Client: The target is the DUF952 domain-containing protein from an Anaerolineae bacterium, and the starting binder is a nanobody. Residues are numbered straight along each chain.
Target sequence: MIYHITFRKNWKHALATGPFRDKSLDKEGFIHCSTATQLVPVATLNFPQRRKLTILAIDETKLTSPVKWEKPDGAPPPGVPVGDKFPHVYGPINHEAVIKTPDMERNADDVFVLPDDL
Starting nanobody: EVQLVESGGGLVQPGGSLRLSCAASDYTFPINAMGWYRQAPGKGREFVAAIFRSGVAEYADSVKGRFTISRDNSKNTVYLQMNSLRAEDTAVYYCAAWVLRYYPTSYWGQGTQVTVSS

A model of the two together, with the target as the first chain:
């Protein structure tokens, strides 16, 4: 299982219009994804002004686009071990590969917490 | 391109203290987070601590309660106060900075040596 961080409205838009796409697909050639242990570090770094995120839980065996596991350039997100690879999806994410879409929210201490139903 | 300059390393006895500093320059995007990694001889580089622009800090379990990270946003400088130093803290300490764009970009400093020895 791999995960993509997005917003509820972006997922709803994809359900109405076609496979899920992120701006990174056009700019970098792939959609950024994470493992379960990488989620909170990535969310904390990339979404400092957001309180609620939508997680796309993705079954790799159902993806129609290839996945490559690649190290970040430079330092990984704070708290992620150096040498960890991140799953990159080289194409749009087909709806059938998204098993569930739990919310991930900041708690009262302003810290993102993994959803219980991840 | 961001440039990072570390200082404050040196030789210290077990139980002693050191304060590391890292100043950032040549940045065109806001620096969202700054932090420290370390690499002991023959080992991989491991996370130590990071602090976000908001003031939120993250620590590796091995340093919690002994190390304190802080940040001066007016100088784009991060500090690591290292107390109760142990032989296993001996490492090269690397400053890291994370610049928030639509995709995070990160930078390493050149490293500063910390040696804890009798």
Every structure and binding effect discussed here is computed, not measured. The first mutant has two changes in the CDR3 loop: glutamine in place of Tyr102, which packs on the target's Lys27, and methionine in place of Ser106, which packs on the target's Ala75 and hydrogen-bonds to its backbone. How does it compare with the start?

Consultant: It scores far below the start, which remains the best design so far. The model finds no reliable placement for either new side chain, so contacts cannot explain the result. Perhaps glutamine, lacking an aromatic ring, covers the lysine poorly, while methionine is too bulky for serine's place. The pair cannot be separated.

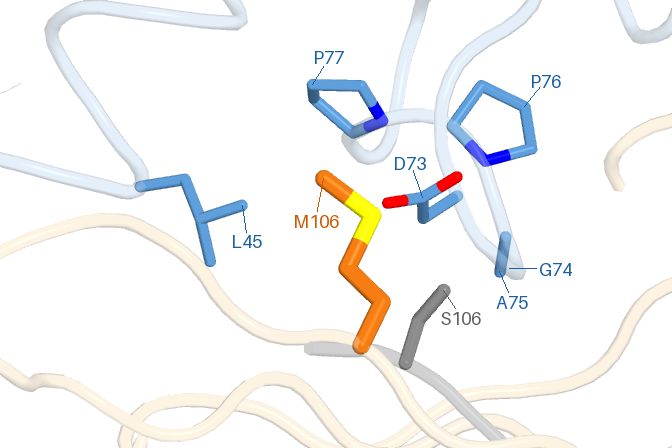
Methionine (orange) in place of Ser106 (gray), near the target's Ala75, Pro76 and Pro77 (blue). Throughout, dashed lines are the polar contacts of just the one model drawn; the discussion ignores those that don't recur across predictions.

Client: Next, glycine in place of Phe52 in CDR2, and proline in place of Tyr103 in CDR3. Phe52 packs on the target's Thr44, Leu45 and Pro78; Tyr103 packs on its Glu28 and His32. What happens?

Consultant: Predicted binding is greatly reduced, and the start stays in place. Again the model settles on no dependable pose. Both changes remove an aromatic side chain, and glycine has none at all to offer Leu45 and Pro78. That loss of surface is a plausible cause, though not a proven one.

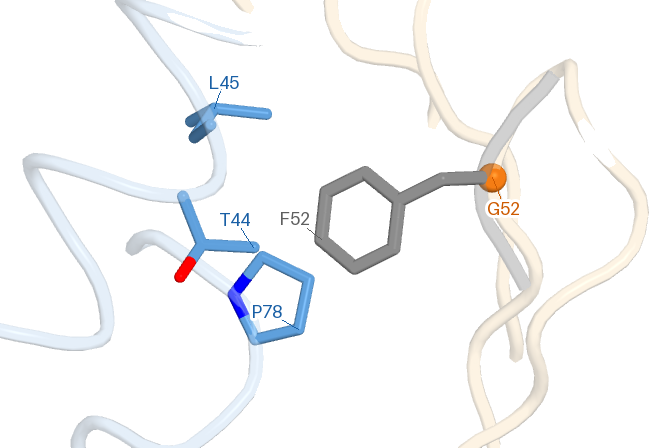
Glycine in place of Phe52, with the target's Thr44, Leu45 and Pro78.

Client: What if Phe52 keeps a greasy replacement? This mutant has leucine in place of Phe52 and asparagine in place of Ser106. The old residues touch what they did before: Thr44, Leu45 and Pro78 for the phenylalanine, Ala75 for the serine.

Consultant: By the score it is far inferior to the best design so far, still the start. No trustworthy pose emerges, so the new contacts are unknown. Leucine is hydrophobic but smaller than phenylalanine and has no ring; asparagine is bulkier than serine. Either could matter.

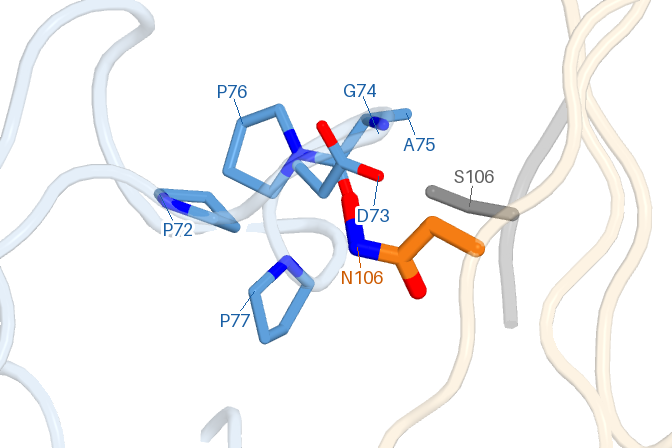
Asparagine in place of Ser106, beside the target's Ala75, Pro76 and Pro77.

Client: Now two CDR3 changes: phenylalanine in place of Leu100, which packs on the target's Asn46 and Pro48, and phenylalanine in place of Pro104, which packs on Leu45 and Asn46.

Consultant: This mutant is expected to be a much stronger binder, and both changes are carried forward. Phe100 packs on Asn46. Phe104 packs on Leu45 and Pro77, and its backbone hydrogen-bonds to Asn46. Nearby, Tyr102 now also reaches Lys23 and Ser24. The larger aromatic surface at 104 probably helps, but the two changes came together. One flaw appears: the binder's Arg101 lies close to the target's Lys27, positive beside positive.

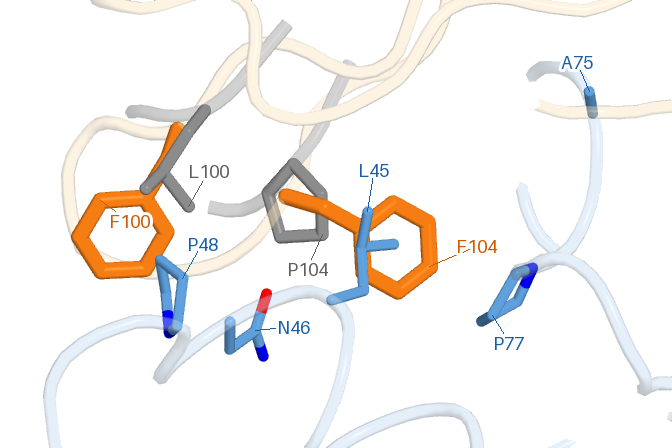
Phenylalanines in place of Leu100 and Pro104, with the target's Leu45, Asn46 and Pro77.

Client: From that design, tryptophan in place of Tyr103, which now packs on the target's His32 and Val42, and leucine in place of Phe104. Does a bigger ring at 103 pay off?

Consultant: Not in this pairing: the mutant scores far below the best design so far, which stands. Trp103 actually touches more of the target, adding His4, Asn46 and Phe47. Leu104 keeps Leu45 and the backbone hydrogen bond to Asn46 but loses Pro77. Leucine's smaller, ringless side chain may be part of the reason; the contact list alone does not explain so large a drop.

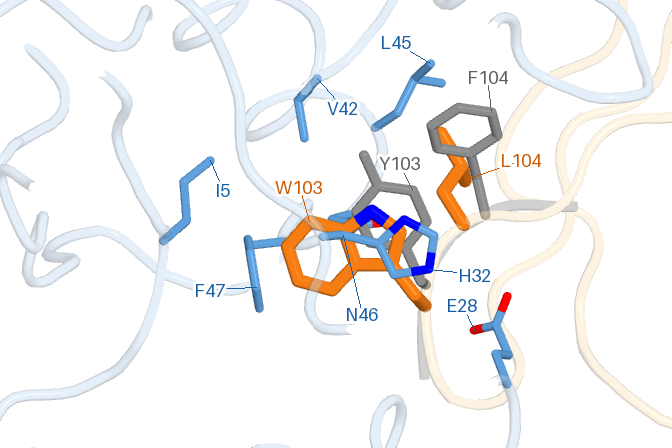
Tryptophan in place of Tyr103 and leucine in place of Phe104, with the target's His32, Val42, Leu45 and Asn46.

Client: Consider tyrosine in place of Asn32 in CDR1, whose side chain hydrogen-bonds to the backbone of the target's Leu45, together with tyrosine in place of Phe100, which packs on Asn46.

Consultant: The prediction is a much weaker binder, so neither change is kept. Tyr32 packs on Pro48 instead, and the hydrogen bond to Leu45 is gone. Tyr100 only grazes Asn46. Tyrosine is much larger than asparagine and probably cannot take up the same position, but the change at 100 may share the blame.

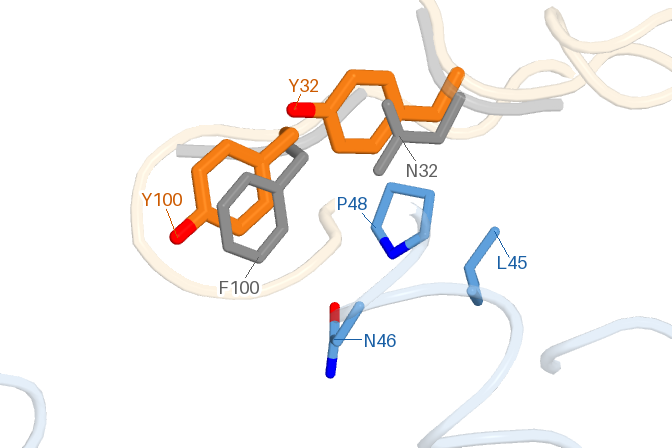
Tyrosines in place of Asn32 and Phe100, with the target's Leu45, Asn46 and Pro48.

Client: Here is a mutant with methionine in place of Phe52, which packs on Thr44, Leu45 and Pro78, and leucine in place of Tyr103, which packs on His32 and Val42. Are flexible greasy side chains acceptable?

Consultant: Predicted binding is strongly reduced, and the best design so far is unchanged. Met52 has only slight contact with Thr44 and Leu45. Leu103 leaves His32 and Val42 for Ser24, Lys27 and Glu28. Both changes trade a flat ring for a ringless chain, which likely gives up useful packing.

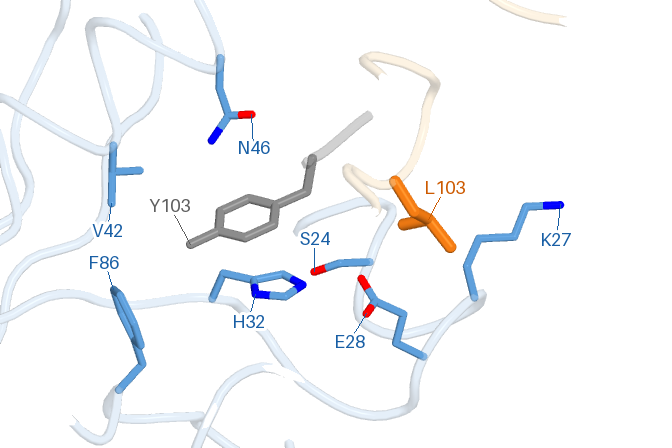
Leucine in place of Tyr103, with the target's Ser24, Lys27, His32 and Val42.

Client: Ala50 in CDR2 packs on the target's Pro78. Put phenylalanine in place of Ala50 and asparagine in place of Tyr103, the residue on His32 and Val42. Where does that land?

Consultant: Far below the best design so far, by the score. Phe50 still packs on Pro78, and Asn103 hydrogen-bonds to His32 and Asn46 but loses Val42. Elsewhere, Asn32 drops its hydrogen bond to Leu45, and the framework residue Tyr37 loses Ala75 and Pro76. A bulky ring replacing small alanine may push neighbors out of place.

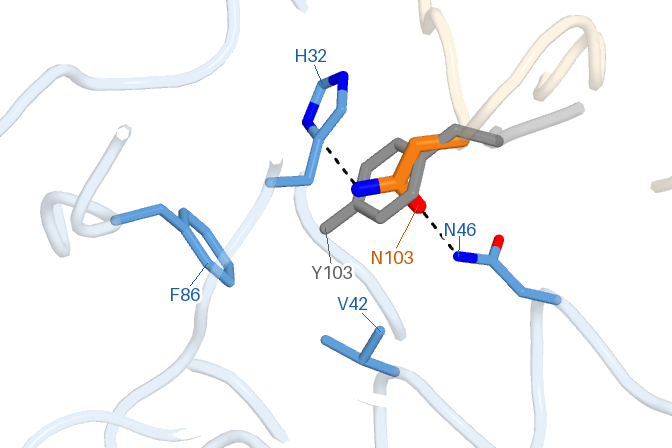
Asparagine in place of Tyr103, with the target's His32, Val42 and Asn46.

Client: The same phenylalanine in place of Ala50 returns, now with leucine in place of Phe104, which packs on Leu45 and Pro77 while its backbone hydrogen-bonds to Asn46. Is the outcome different?

Consultant: No, this mutant too is far inferior by the score, and is dropped. Phe50 packs on Leu45 as well as Pro78, and Leu104 keeps Leu45, Asn46 and the backbone hydrogen bond, but not Pro77. Asn32 and Tyr37 lose the same contacts as in the previous mutant, which again suggests crowding by Phe50.

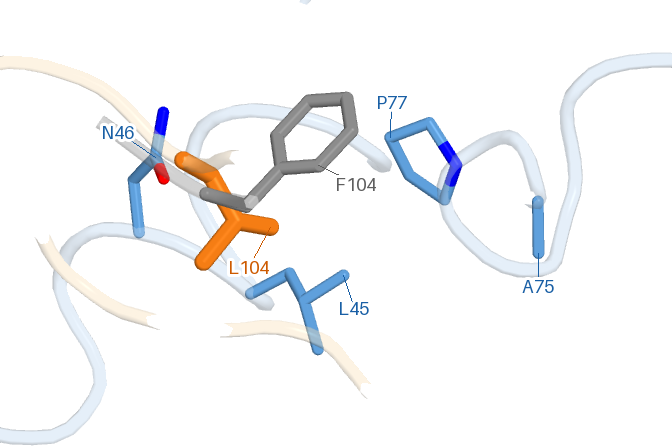
Leucine in place of Phe104, with the target's Leu45, Asn46 and Pro77.

Client: Would more polar side chains do better? Take glutamine in place of Phe100, which packs on Asn46, and histidine in place of Tyr103, which packs on His32 and Val42.

Consultant: It is expected to be a far weaker binder, so both phenylalanine and tyrosine stay. Yet new hydrogen bonds form: Gln100 to the backbone of Asn46, and His103 to His32 and Asn46. Gln100 also packs on Pro48, while His103 loses Val42. The added polar contacts apparently do not repay the lost aromatic and hydrophobic surface.

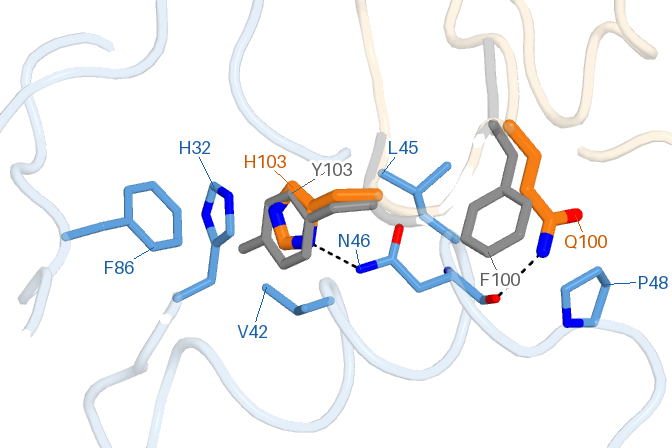
Glutamine in place of Phe100 and histidine in place of Tyr103, with the target's His32, Val42, Asn46 and Pro48.

Client: Next, leucine in place of Glu58 in CDR2, which only brushes the target's Pro78 and Gly79, and tryptophan in place of Tyr102, which packs on Lys23, Ser24, Lys27 and Glu28 and hydrogen-bonds to Glu28.

Consultant: Predicted binding is essentially unchanged, so the best design so far is retained. Leu58 packs on Pro78, and Trp102 keeps every contact the tyrosine had, including the hydrogen bond. Two large aromatic residues probably serve this helical patch about equally, though a small effect at 58 could mask a difference.

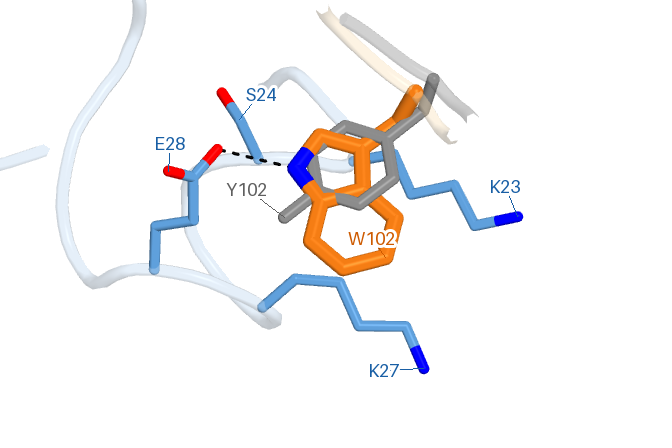
Tryptophan in place of Tyr102, with the target's Lys23, Ser24, Lys27 and Glu28.

Client: Arg101 still sits near the target's Lys27. This mutant has glutamate in place of Arg101 and threonine in place of Val99, a CDR3 residue with no steady contact to the target.

Consultant: It scores above the best design so far, a plain gain, and both changes are carried forward. Glu101 forms a salt bridge with Lys27, while Thr99 still makes no steady contact. Replacing repulsion with attraction is the likeliest reason, though a contribution from threonine cannot be excluded.

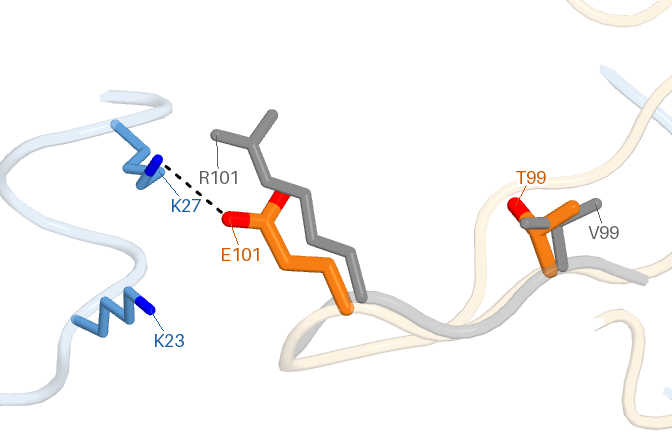
Glutamate in place of Arg101 and threonine in place of Val99, near the target's Lys23 and Lys27.

Client: Building on that, proline in place of Arg53 in CDR2, which has no steady contact, and arginine in place of Phe104, which packs on Leu45, Asn46 and Pro77 and hydrogen-bonds to Asn46 through its backbone.

Consultant: Predicted binding falls a long way, and the best design so far is kept. Neither Pro53 nor Arg104 holds a steady contact. The damage spreads: Phe100 loses Asn46, and Glu101 loses its salt bridge. A charged side chain is a poor match for the greasy surface of Leu45 and Pro77, a likely factor here.

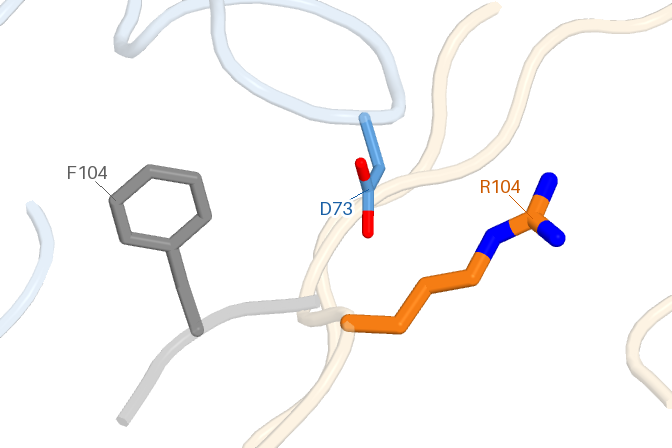
Arginine in place of Phe104, with the old binder laid onto the new pose and the target's Asp73 shown.

Client: Now proline in place of Ala96, which just touches the target's Ala75 from CDR3, and glycine in place of Glu101, the salt-bridge partner of Lys27.

Consultant: The mutant is far inferior by the score, and nothing is carried forward. Pro96 packs on Ala75, but Gly101 merely skims Asn46, and Tyr102 loses Lys23 and Lys27. Glycine has no charge to pair with Lys27, which fits the drop; proline's rigidity may also disturb the loop.

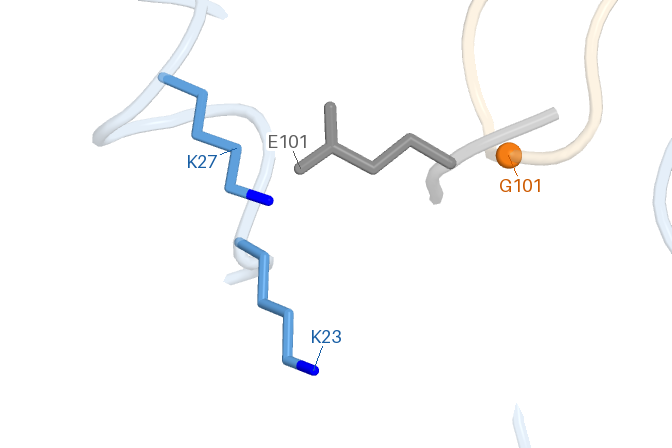
Glycine in place of Glu101, with the target's Lys23 and Lys27.

Client: What of glutamine in place of Asn32, whose side chain hydrogen-bonds to the backbone of Leu45, with tryptophan in place of Phe104, which packs on Leu45, Asn46 and Pro77?

Consultant: The score is about level with the best design so far, which remains. Gln32 keeps the hydrogen bond to Leu45. Trp104 packs on Leu45, Pro72, Pro77 and Phe86, and its backbone still bonds to Asn46. Both replacements resemble the originals in chemistry, which probably explains the even result.

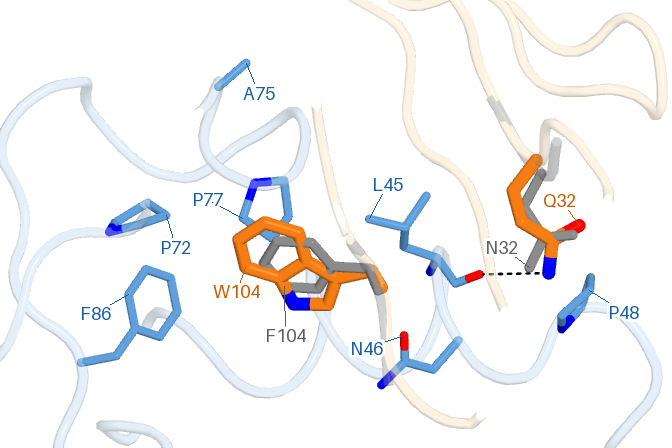
Glutamine in place of Asn32 and tryptophan in place of Phe104, with the target's Leu45, Asn46, Pro77 and Phe86.

Client: And phenylalanine in place of Tyr103, which packs on His32 and Val42, with valine in place of Phe104?

Consultant: This is predicted to be a much weaker binder, and it is set aside. Phe103 packs on Glu28 instead of His32 and Val42. Val104 keeps Leu45 and Asn46 but loses Pro77 and the backbone hydrogen bond, and Glu101 loses its salt bridge. Valine is probably too small for this spot; how much the missing tyrosine hydroxyl matters is unclear.

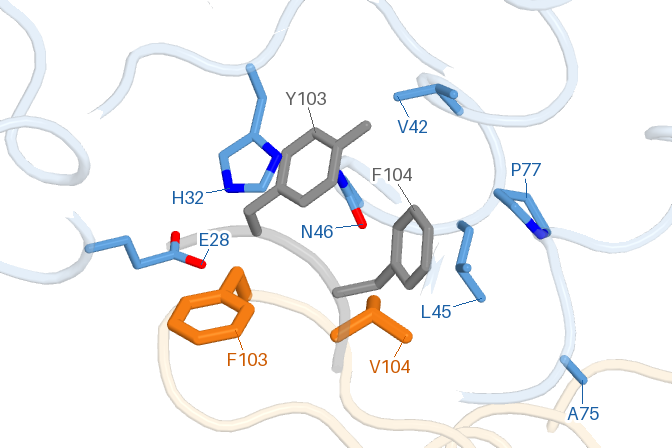
Phenylalanine in place of Tyr103 and valine in place of Phe104, with the target's Glu28, His32, Val42, Leu45 and Pro77.

Client: Which design finishes on top, and what does this target want from a binder?

Consultant: The best overall carries Thr99, Phe100, Glu101 and Phe104, and is expected to bind far more strongly than the start.
Final nanobody: EVQLVESGGGLVQPGGSLRLSCAASDYTFPINAMGWYRQAPGKGREFVAAIFRSGVAEYADSVKGRFTISRDNSKNTVYLQMNSLRAEDTAVYYCAAWTFEYYFTSYWGQGTQVTVSS

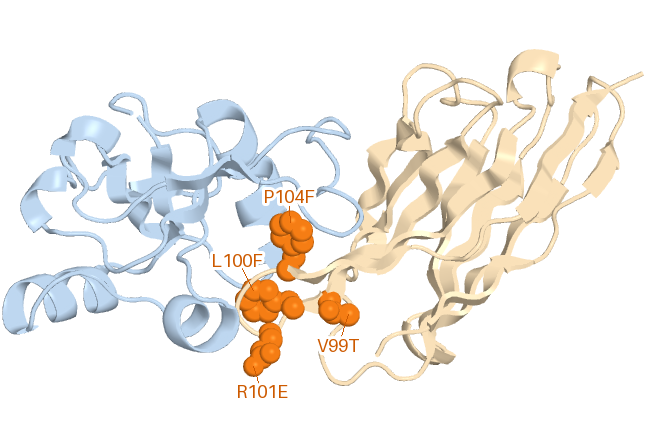
The whole final complex, with the target in pale blue, the binder in pale orange, and the side chains that differ from the start as orange spheres.

Consultant: The predictions favor a CDR3 that lays aromatic side chains over the target's Leu45, Asn46 and proline-rich loop. Position 104 wants a large ring: phenylalanine or tryptophan holds up, while every mutant with leucine, valine or arginine there falls far behind. Position 100 favors phenylalanine over tyrosine or glutamine, and position 103 favors tyrosine over all six replacements tried, though always in pairs. At 102, tyrosine or tryptophan suits the patch around Lys23 and Lys27. Position 101 favors a negative charge facing Lys27.

In CDR2, Phe52 appears worth keeping, and Ala50 is best left small. In CDR1, asparagine or glutamine at 32 can hold the backbone of Leu45. Ser106 also looks best left alone. The things to avoid are positive charge near Lys27, ringless side chains at the aromatic positions, and extra bulk at 50. Because the changes came in pairs, these remain leanings of the predictions, not isolated effects.